The target is a eukaryotic peptidase of family C78, and the binder is a nanobody, numbered sequentially along its chain. All structures and binding effects here come from computation, not from experiment.

Target: MQNGIDDAGALTYLNFAGWGCAYRSLQSIWSWFILNGFTDKPVPTHLDIQKCLVEIKDKEEKFIGSRQWIGSTEIGFVLDHMLGIESRYIVTNSGGEVAERARELLQHFQTVGSPVMIGGAQLAHTILGVDFDENSGECKFLVLDPHYTGSEDLKTVLSKGWCGWKPASFWHTEHFYNIVLPQTPTNVL

Starting nanobody: QVQLQESGGGLVQAGDSLRLSCAASGRDFSNNPMGWFRQAPGKEREFVAASGLINLATDSVKGRFTISRNNAKNTVYLQMNSLKPEDTAVYYCVAGEEGGSLYYIFGGESLYWGQGTQVTVSS

In the starting model, CDR2 residues Leu53, Ile54 and Leu56 cover a hydrophobic patch around target Phe77 and Tyr89, while Asp59 forms a salt bridge with target Arg101. Framework residues Glu46 and Phe47 meet target Asn93, and Phe47 also rests on Val91. Binder Phe37 and CDR3's Phe106 reach target Phe176. This design is the first incumbent, the best so far, on which each variant builds until one outranks it.

## Variant 1: T58P/Y104G

Thr58 in CDR2 grazes target Asn93, and Tyr104 in CDR3 has no steady contact. The variant ranks worse and cannot be placed confidently on the target. Proline restricts the backbone and glycine loosens it, so either may disturb a loop.

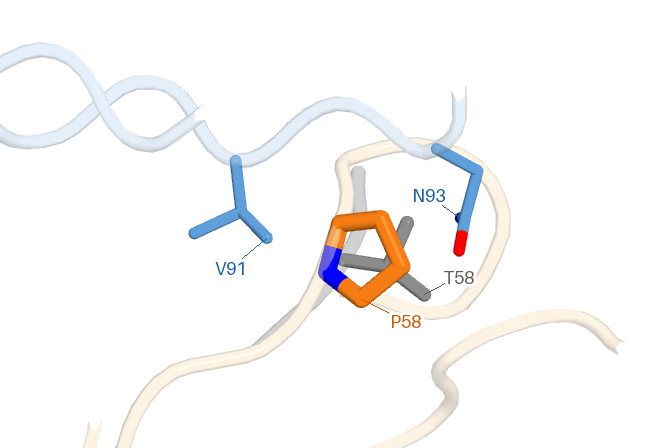
T58P near target Val91 and Asn93, overlaying the old side chain in gray and the new in orange, with target residues in blue. The close-ups each come from a single predicted structure, whose polar contacts are dashed; the text follows the consensus of the predictions, so the two can differ.

## Variant 2: G52W/T58A

Gly52 in CDR2 makes no consistent contact, and Thr58 only brushes target Asn93. Predicted binding is improved, and this becomes the incumbent. Trp52 lies against target Phe77 and Asp58 and hydrogen-bonds to the latter, while Ala58 stays peripheral. The indole's broad face and NH suit this mixed surface, though neither mutation is tested alone.

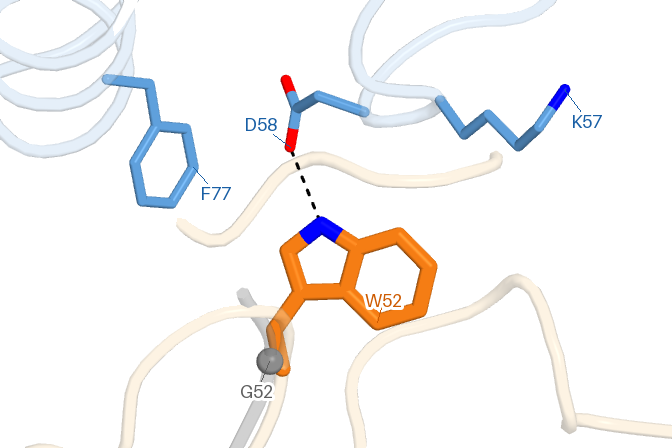
G52W beside target Lys57, Asp58 and Phe77.

## Variant 3: L53K/G100H/F106Y

Leu53 touches target Ile56, Asp58 and Phe77, Gly100 has a backbone hydrogen bond to target Lys59, and Phe106 now rests on target Val91 and Asn178. Predicted binding is essentially unchanged, so the incumbent stays. Lys53 keeps much of the packing and bonds to the target Ile56 backbone, His100 has no steady partner, and Tyr106 meets target Phe176. Gains and losses may cancel.

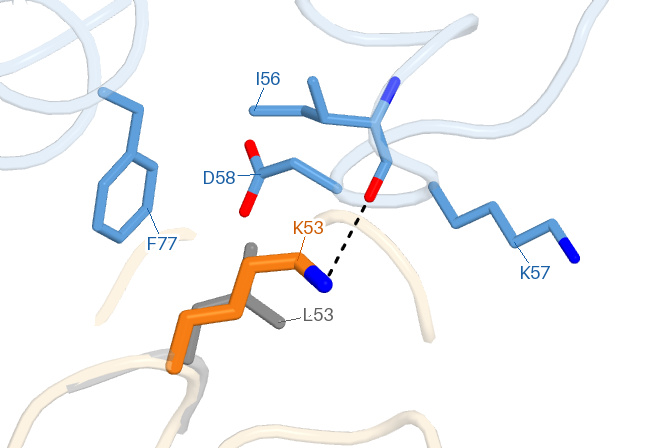
L53K among target Ile56, Asp58 and Phe77.

## Variant 4: F106Y

Phe106, against target Val91 and Asn178, changes alone this time. The variant scores above the incumbent and replaces it. Tyr106 keeps contact with target Asn178 and adds a hydrogen bond to it, probably because the hydroxyl gives that amide a polar partner.

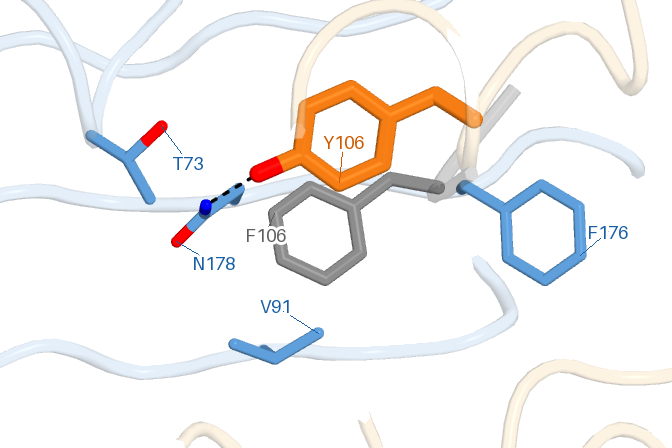
F106Y with target Val91, Phe176 and Asn178.

## Variant 5: G107A

Gly107 in CDR3 has no stable contact with the target. Adding a methyl group brings a large predicted loss, with no reliable pose. Contacts do not explain this; the loop may need a backbone shape that favors glycine.

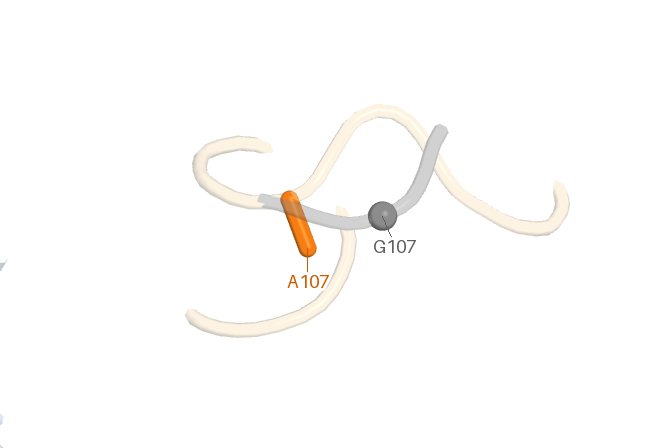
G107A laid onto the earlier pose, with no target residue close enough to draw.

## Variant 6: L56V/Y103W

Leu56 sits on target Tyr89 and Val91, and Tyr103 on target Trp69 and Gly71. The pair ranks far worse, and its placement is uncertain. Valine may fall short of the target strand, or tryptophan may crowd the target loop.

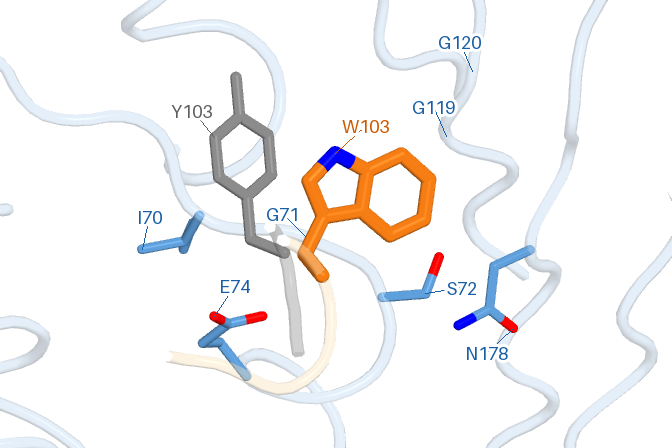
Y103W on the earlier pose, near target Ile70, Gly71 and Glu74.

## Variant 7: G100Y

In the incumbent, Gly100 shares a backbone hydrogen bond with the main chain of target Asp58. Predicted binding is sharply reduced, and no dependable pose emerges. Tyrosine may be too large for this close approach, although the smaller histidine was tolerated in variant 3.

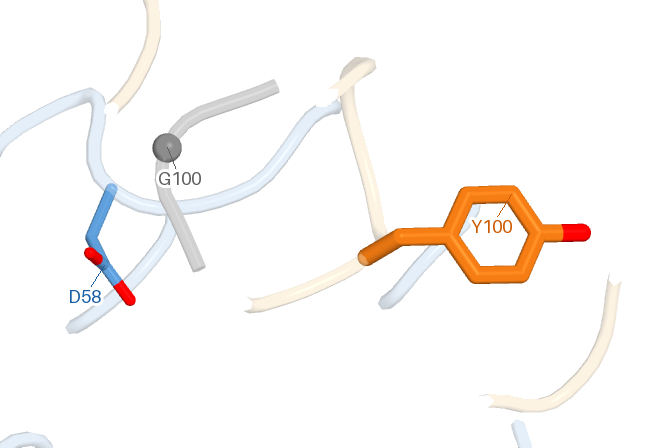
G100Y on the earlier pose, beside target Asp58.

## Variant 8: A57L

Ala57 in CDR2 lightly touches target Val91. This variant scores far below the incumbent. Leu57 finds no steady contact, binder Asp59 loses its backbone bond to target Val91, and binder Phe47 leaves target Phe176. Binder Trp52 gains packing against target Asp58, but Glu98 nears the like-charged target Glu60. The extra bulk seems to shift the interface.

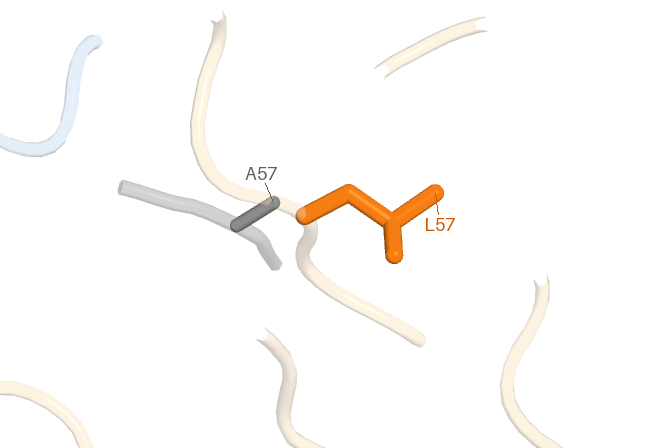
A57L, with no target residue close enough to draw.

## Variant 9: I54F/A57D/Y103T

Ile54 contacts target Phe77 and Tyr89, Ala57 skims target Val91, and Tyr103 leans on target Trp69 and Gly71. The result is a large predicted loss, without a trustworthy pose. Crowding at 54, a charge near a hydrophobic surface at 57 or lost reach at 103 could each contribute.

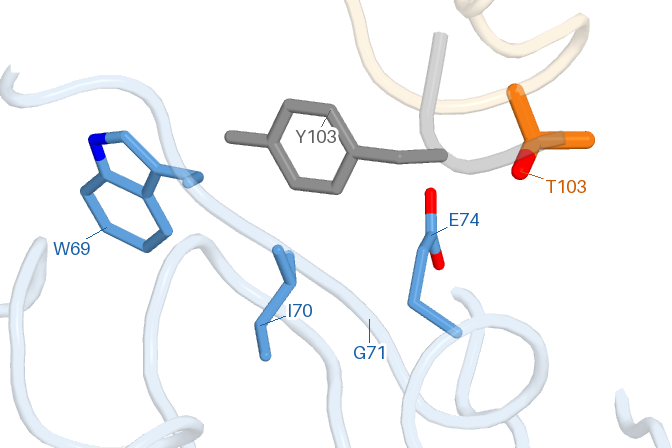
Y103T on the earlier pose, near target Trp69, Gly71 and Glu74.

## Variant 10: L53Y/G100R/Y104N

Leu53 rests on target Asp58 and Phe77, Gly100 bonds to that aspartate's backbone, and Tyr104 grazes target Gln68. Together the mutations rank far worse, leaving the pose unresolved. Two larger side chains near target Asp58 may overfill the space, but none of the changes is isolated.

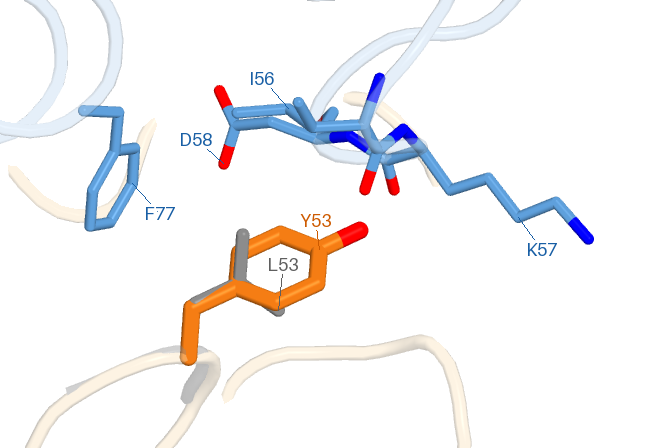
L53Y on the earlier pose, with target Ile56, Asp58 and Phe77.

## Variant 11: D59E/L102V

Binder Asp59 pairs with the target Val91 backbone and salt-bridges target Arg101, close to the like-charged Glu104. Leu102 touches target Thr73. Although both mutations are conservative, predicted binding is greatly reduced and the docking is uncertain. Glutamate could alter the charge pairing, or valine could lose hold of target Thr73.

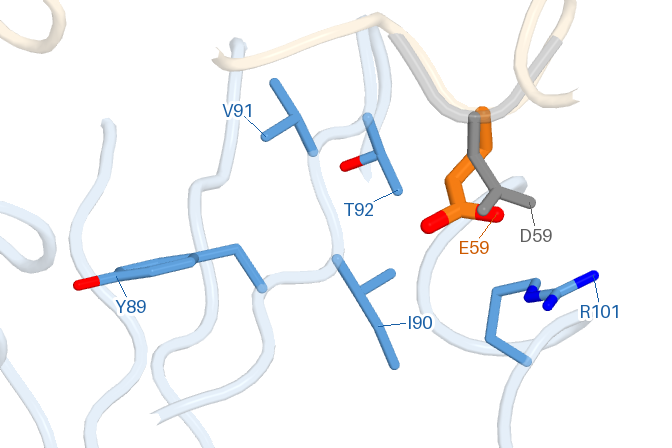
D59E on the earlier pose, near target Ile90, Val91 and Arg101.

## Variant 12: L56Q/S101K

Leu56 covers target Tyr89 and Val91, while binder Ser101 hydrogen-bonds to target Glu74. The variant scores well below the incumbent. Gln56 keeps the same neighbors but puts a polar amide on a largely hydrophobic surface. Lys101 forms no salt bridge with target Glu74 and only brushes target Gln68. Either change could be costly.

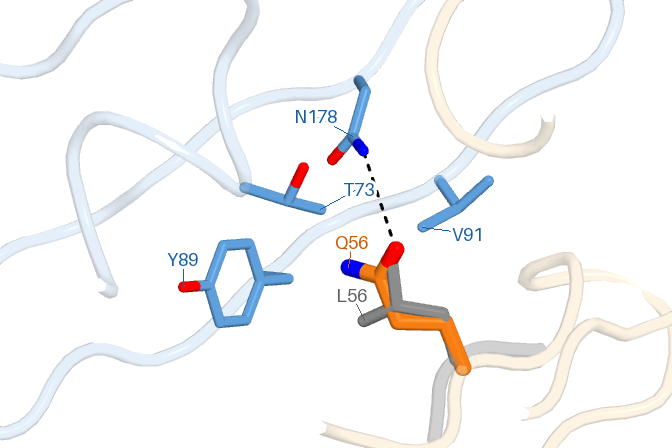
L56Q against target Tyr89 and Val91.

## Variant 13: W52Y/I54Y/Y106I

Trp52 bonds to target Asp58 and touches Phe77, Ile54 spans target Phe77 and Tyr89, and Tyr106 bonds to target Asn178. The variant ranks far worse and has no convincing placement. Isoleucine cannot supply the hydroxyl at 106, and the new tyrosines may fit poorly around target Phe77.

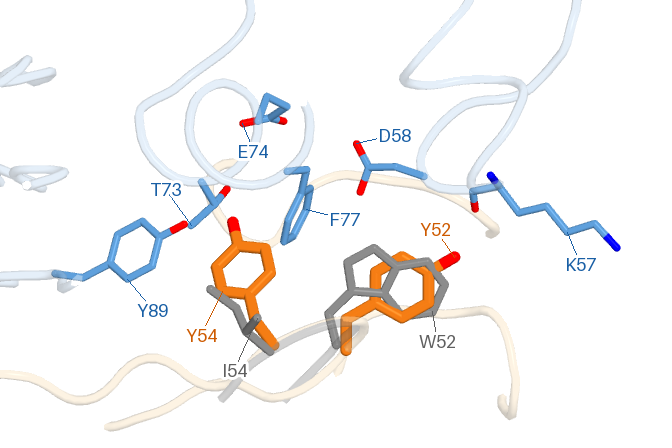
I54Y and W52Y on the earlier pose, around target Asp58, Phe77 and Tyr89.

## Variant 14: L56Y

Leu56, lying on target Tyr89 and Val91, is the only residue changed. A large predicted loss follows, with no settled pose. The site probably suits leucine's size and shape better than a long, rigid ring.

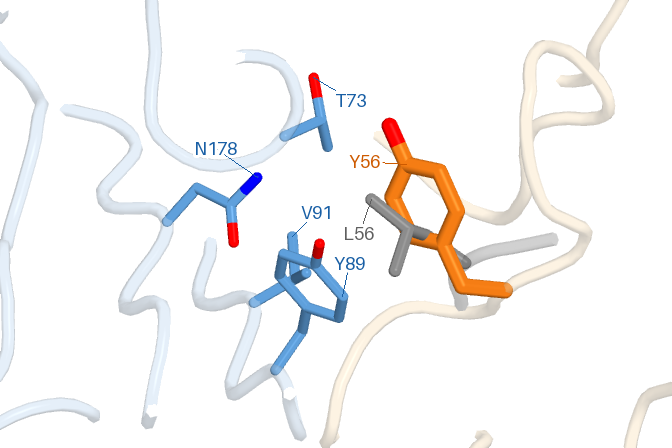
L56Y on the earlier pose, beside target Thr73, Tyr89 and Val91.

## Variant 15: I54D/S101R

Ile54 nestles against target Phe77 and Tyr89, and binder Ser101 bonds to target Glu74. Predicted binding is strongly reduced, and the complex is not modelled with confidence. Aspartate is a poor partner for aromatic faces, and arginine may be too long at 101 despite its complementary charge.

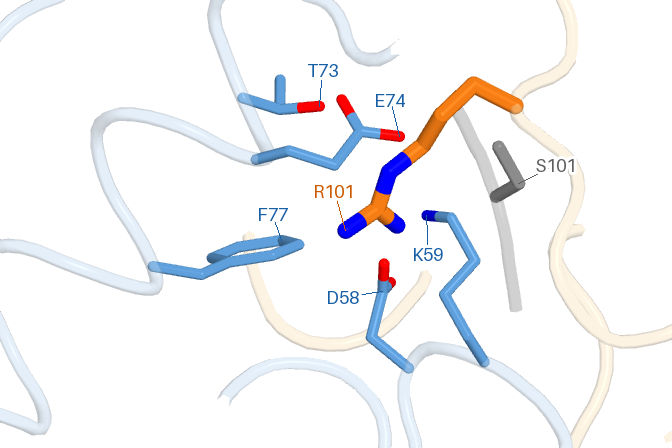
S101R on the earlier pose, near target Asp58, Lys59 and Glu74.

## Variant 16: D59F/Y106M

Binder Asp59 engages target Val91 and Arg101, and Tyr106 hydrogen-bonds to target Asn178. This pair scores far below the incumbent, with its position on the target unclear. Both mutations remove polar groups that had partners, which plausibly explains the loss.

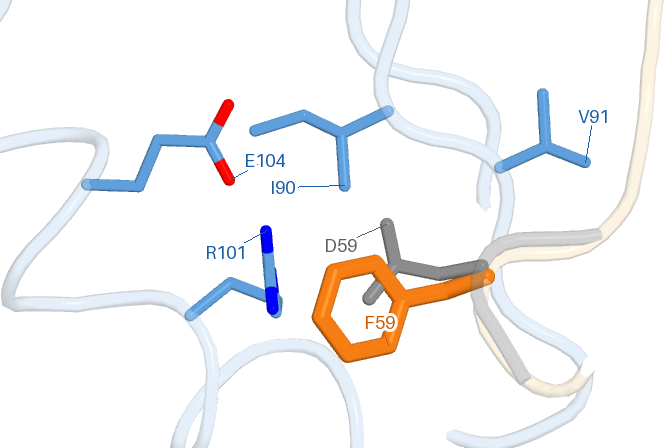
D59F on the earlier pose, with target Val91, Arg101 and Glu104.

## Variant 17: L56F/G100Y

Leu56 contacts target Tyr89 and Val91, and Gly100 bonds to the target Asp58 backbone. The variant ranks much worse and yields no reliable pose. G100Y alone already brings a large predicted loss, so little can be concluded about phenylalanine at 56.

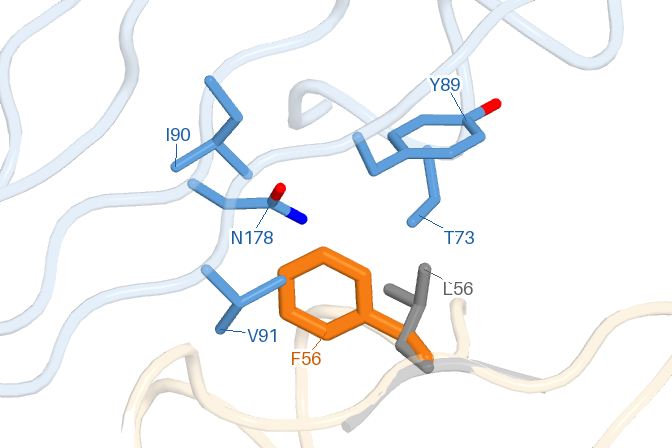
L56F on the earlier pose, near target Thr73, Tyr89 and Val91.

## Variant 18: D59E/G100D/Y103R

Binder Asp59 holds target Val91 and Arg101, Gly100 bonds to the target Asp58 backbone, and Tyr103 lies on target Trp69 and Gly71. The combination gives a predicted gain and becomes the incumbent.

Arg103 stays against target Trp69, hydrogen-bonds to its backbone and forms a salt bridge with target Glu74, despite the nearby positive charge of target Lys59. Binder Ser101 loses its bond to that glutamate. Glu59 keeps the backbone bond to target Val91 and touches Ile90 and Arg101, but the salt bridge is gone. Asp100 only skims target Asp58.

Arg103's new interactions are the likeliest source of the gain, though no variant isolates them. Since D59E is tolerated here, L102V becomes the stronger suspect in variant 11.

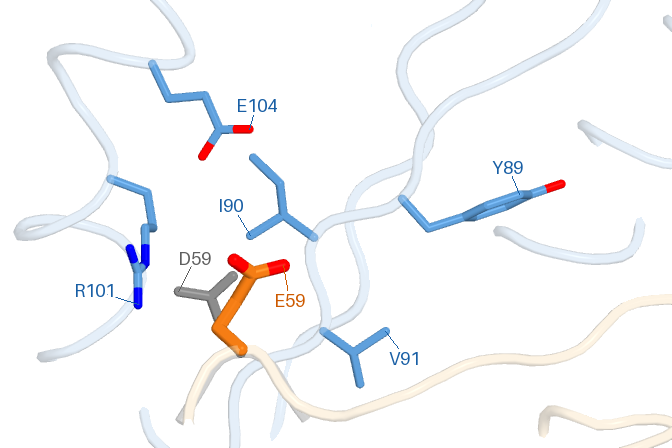
D59E with target Ile90, Val91, Arg101 and Glu104.

## The final design

Variant 18 is the best overall, carrying G52W/T58A/D59E/G100D/Y103R/F106Y. It ranks far better than the start, and its interface is predicted with confidence.

Final nanobody: QVQLQESGGGLVQAGDSLRLSCAASGRDFSNNPMGWFRQAPGKEREFVAASWLINLAAESVKGRFTISRNNAKNTVYLQMNSLKPEDTAVYYCVAGEEGDSLRYIYGGESLYWGQGTQVTVSS

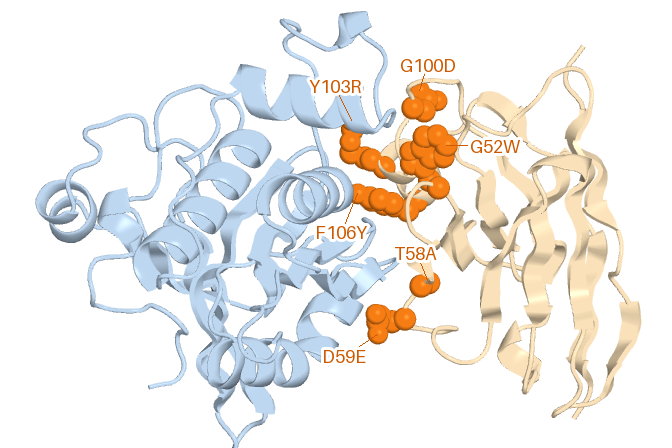
The final complex, with the target in pale blue, the binder in pale orange and the side chains that differ from the start as orange spheres.

## What the target wants

The predictions favor a hydrophobic CDR2 over target Phe77, Tyr89 and Val91, with tryptophan at binder position 52 also bonding to target Asp58, and aliphatic Leu53, Ile54 and Leu56 alongside. Binder Glu46 and Phe47 meet target Asn93, and an acidic residue at binder position 59 lies by target Arg101 while its backbone pairs with Val91.

In CDR3, they favor a small polar residue at 101 near target Asp58 and Glu74, leucine at 102 on target Thr73, arginine at 103 reaching target Trp69 and Glu74, and tyrosine at 106 bonding to target Asn178.

The clearest changes to avoid, each a large predicted loss alone, are tyrosine at binder 56 or 100, leucine at 57 and alanine in place of Gly107. Replacing Ile54 or putting a long basic side chain at 101 also looks unfavorable, though that evidence comes only from combined mutations.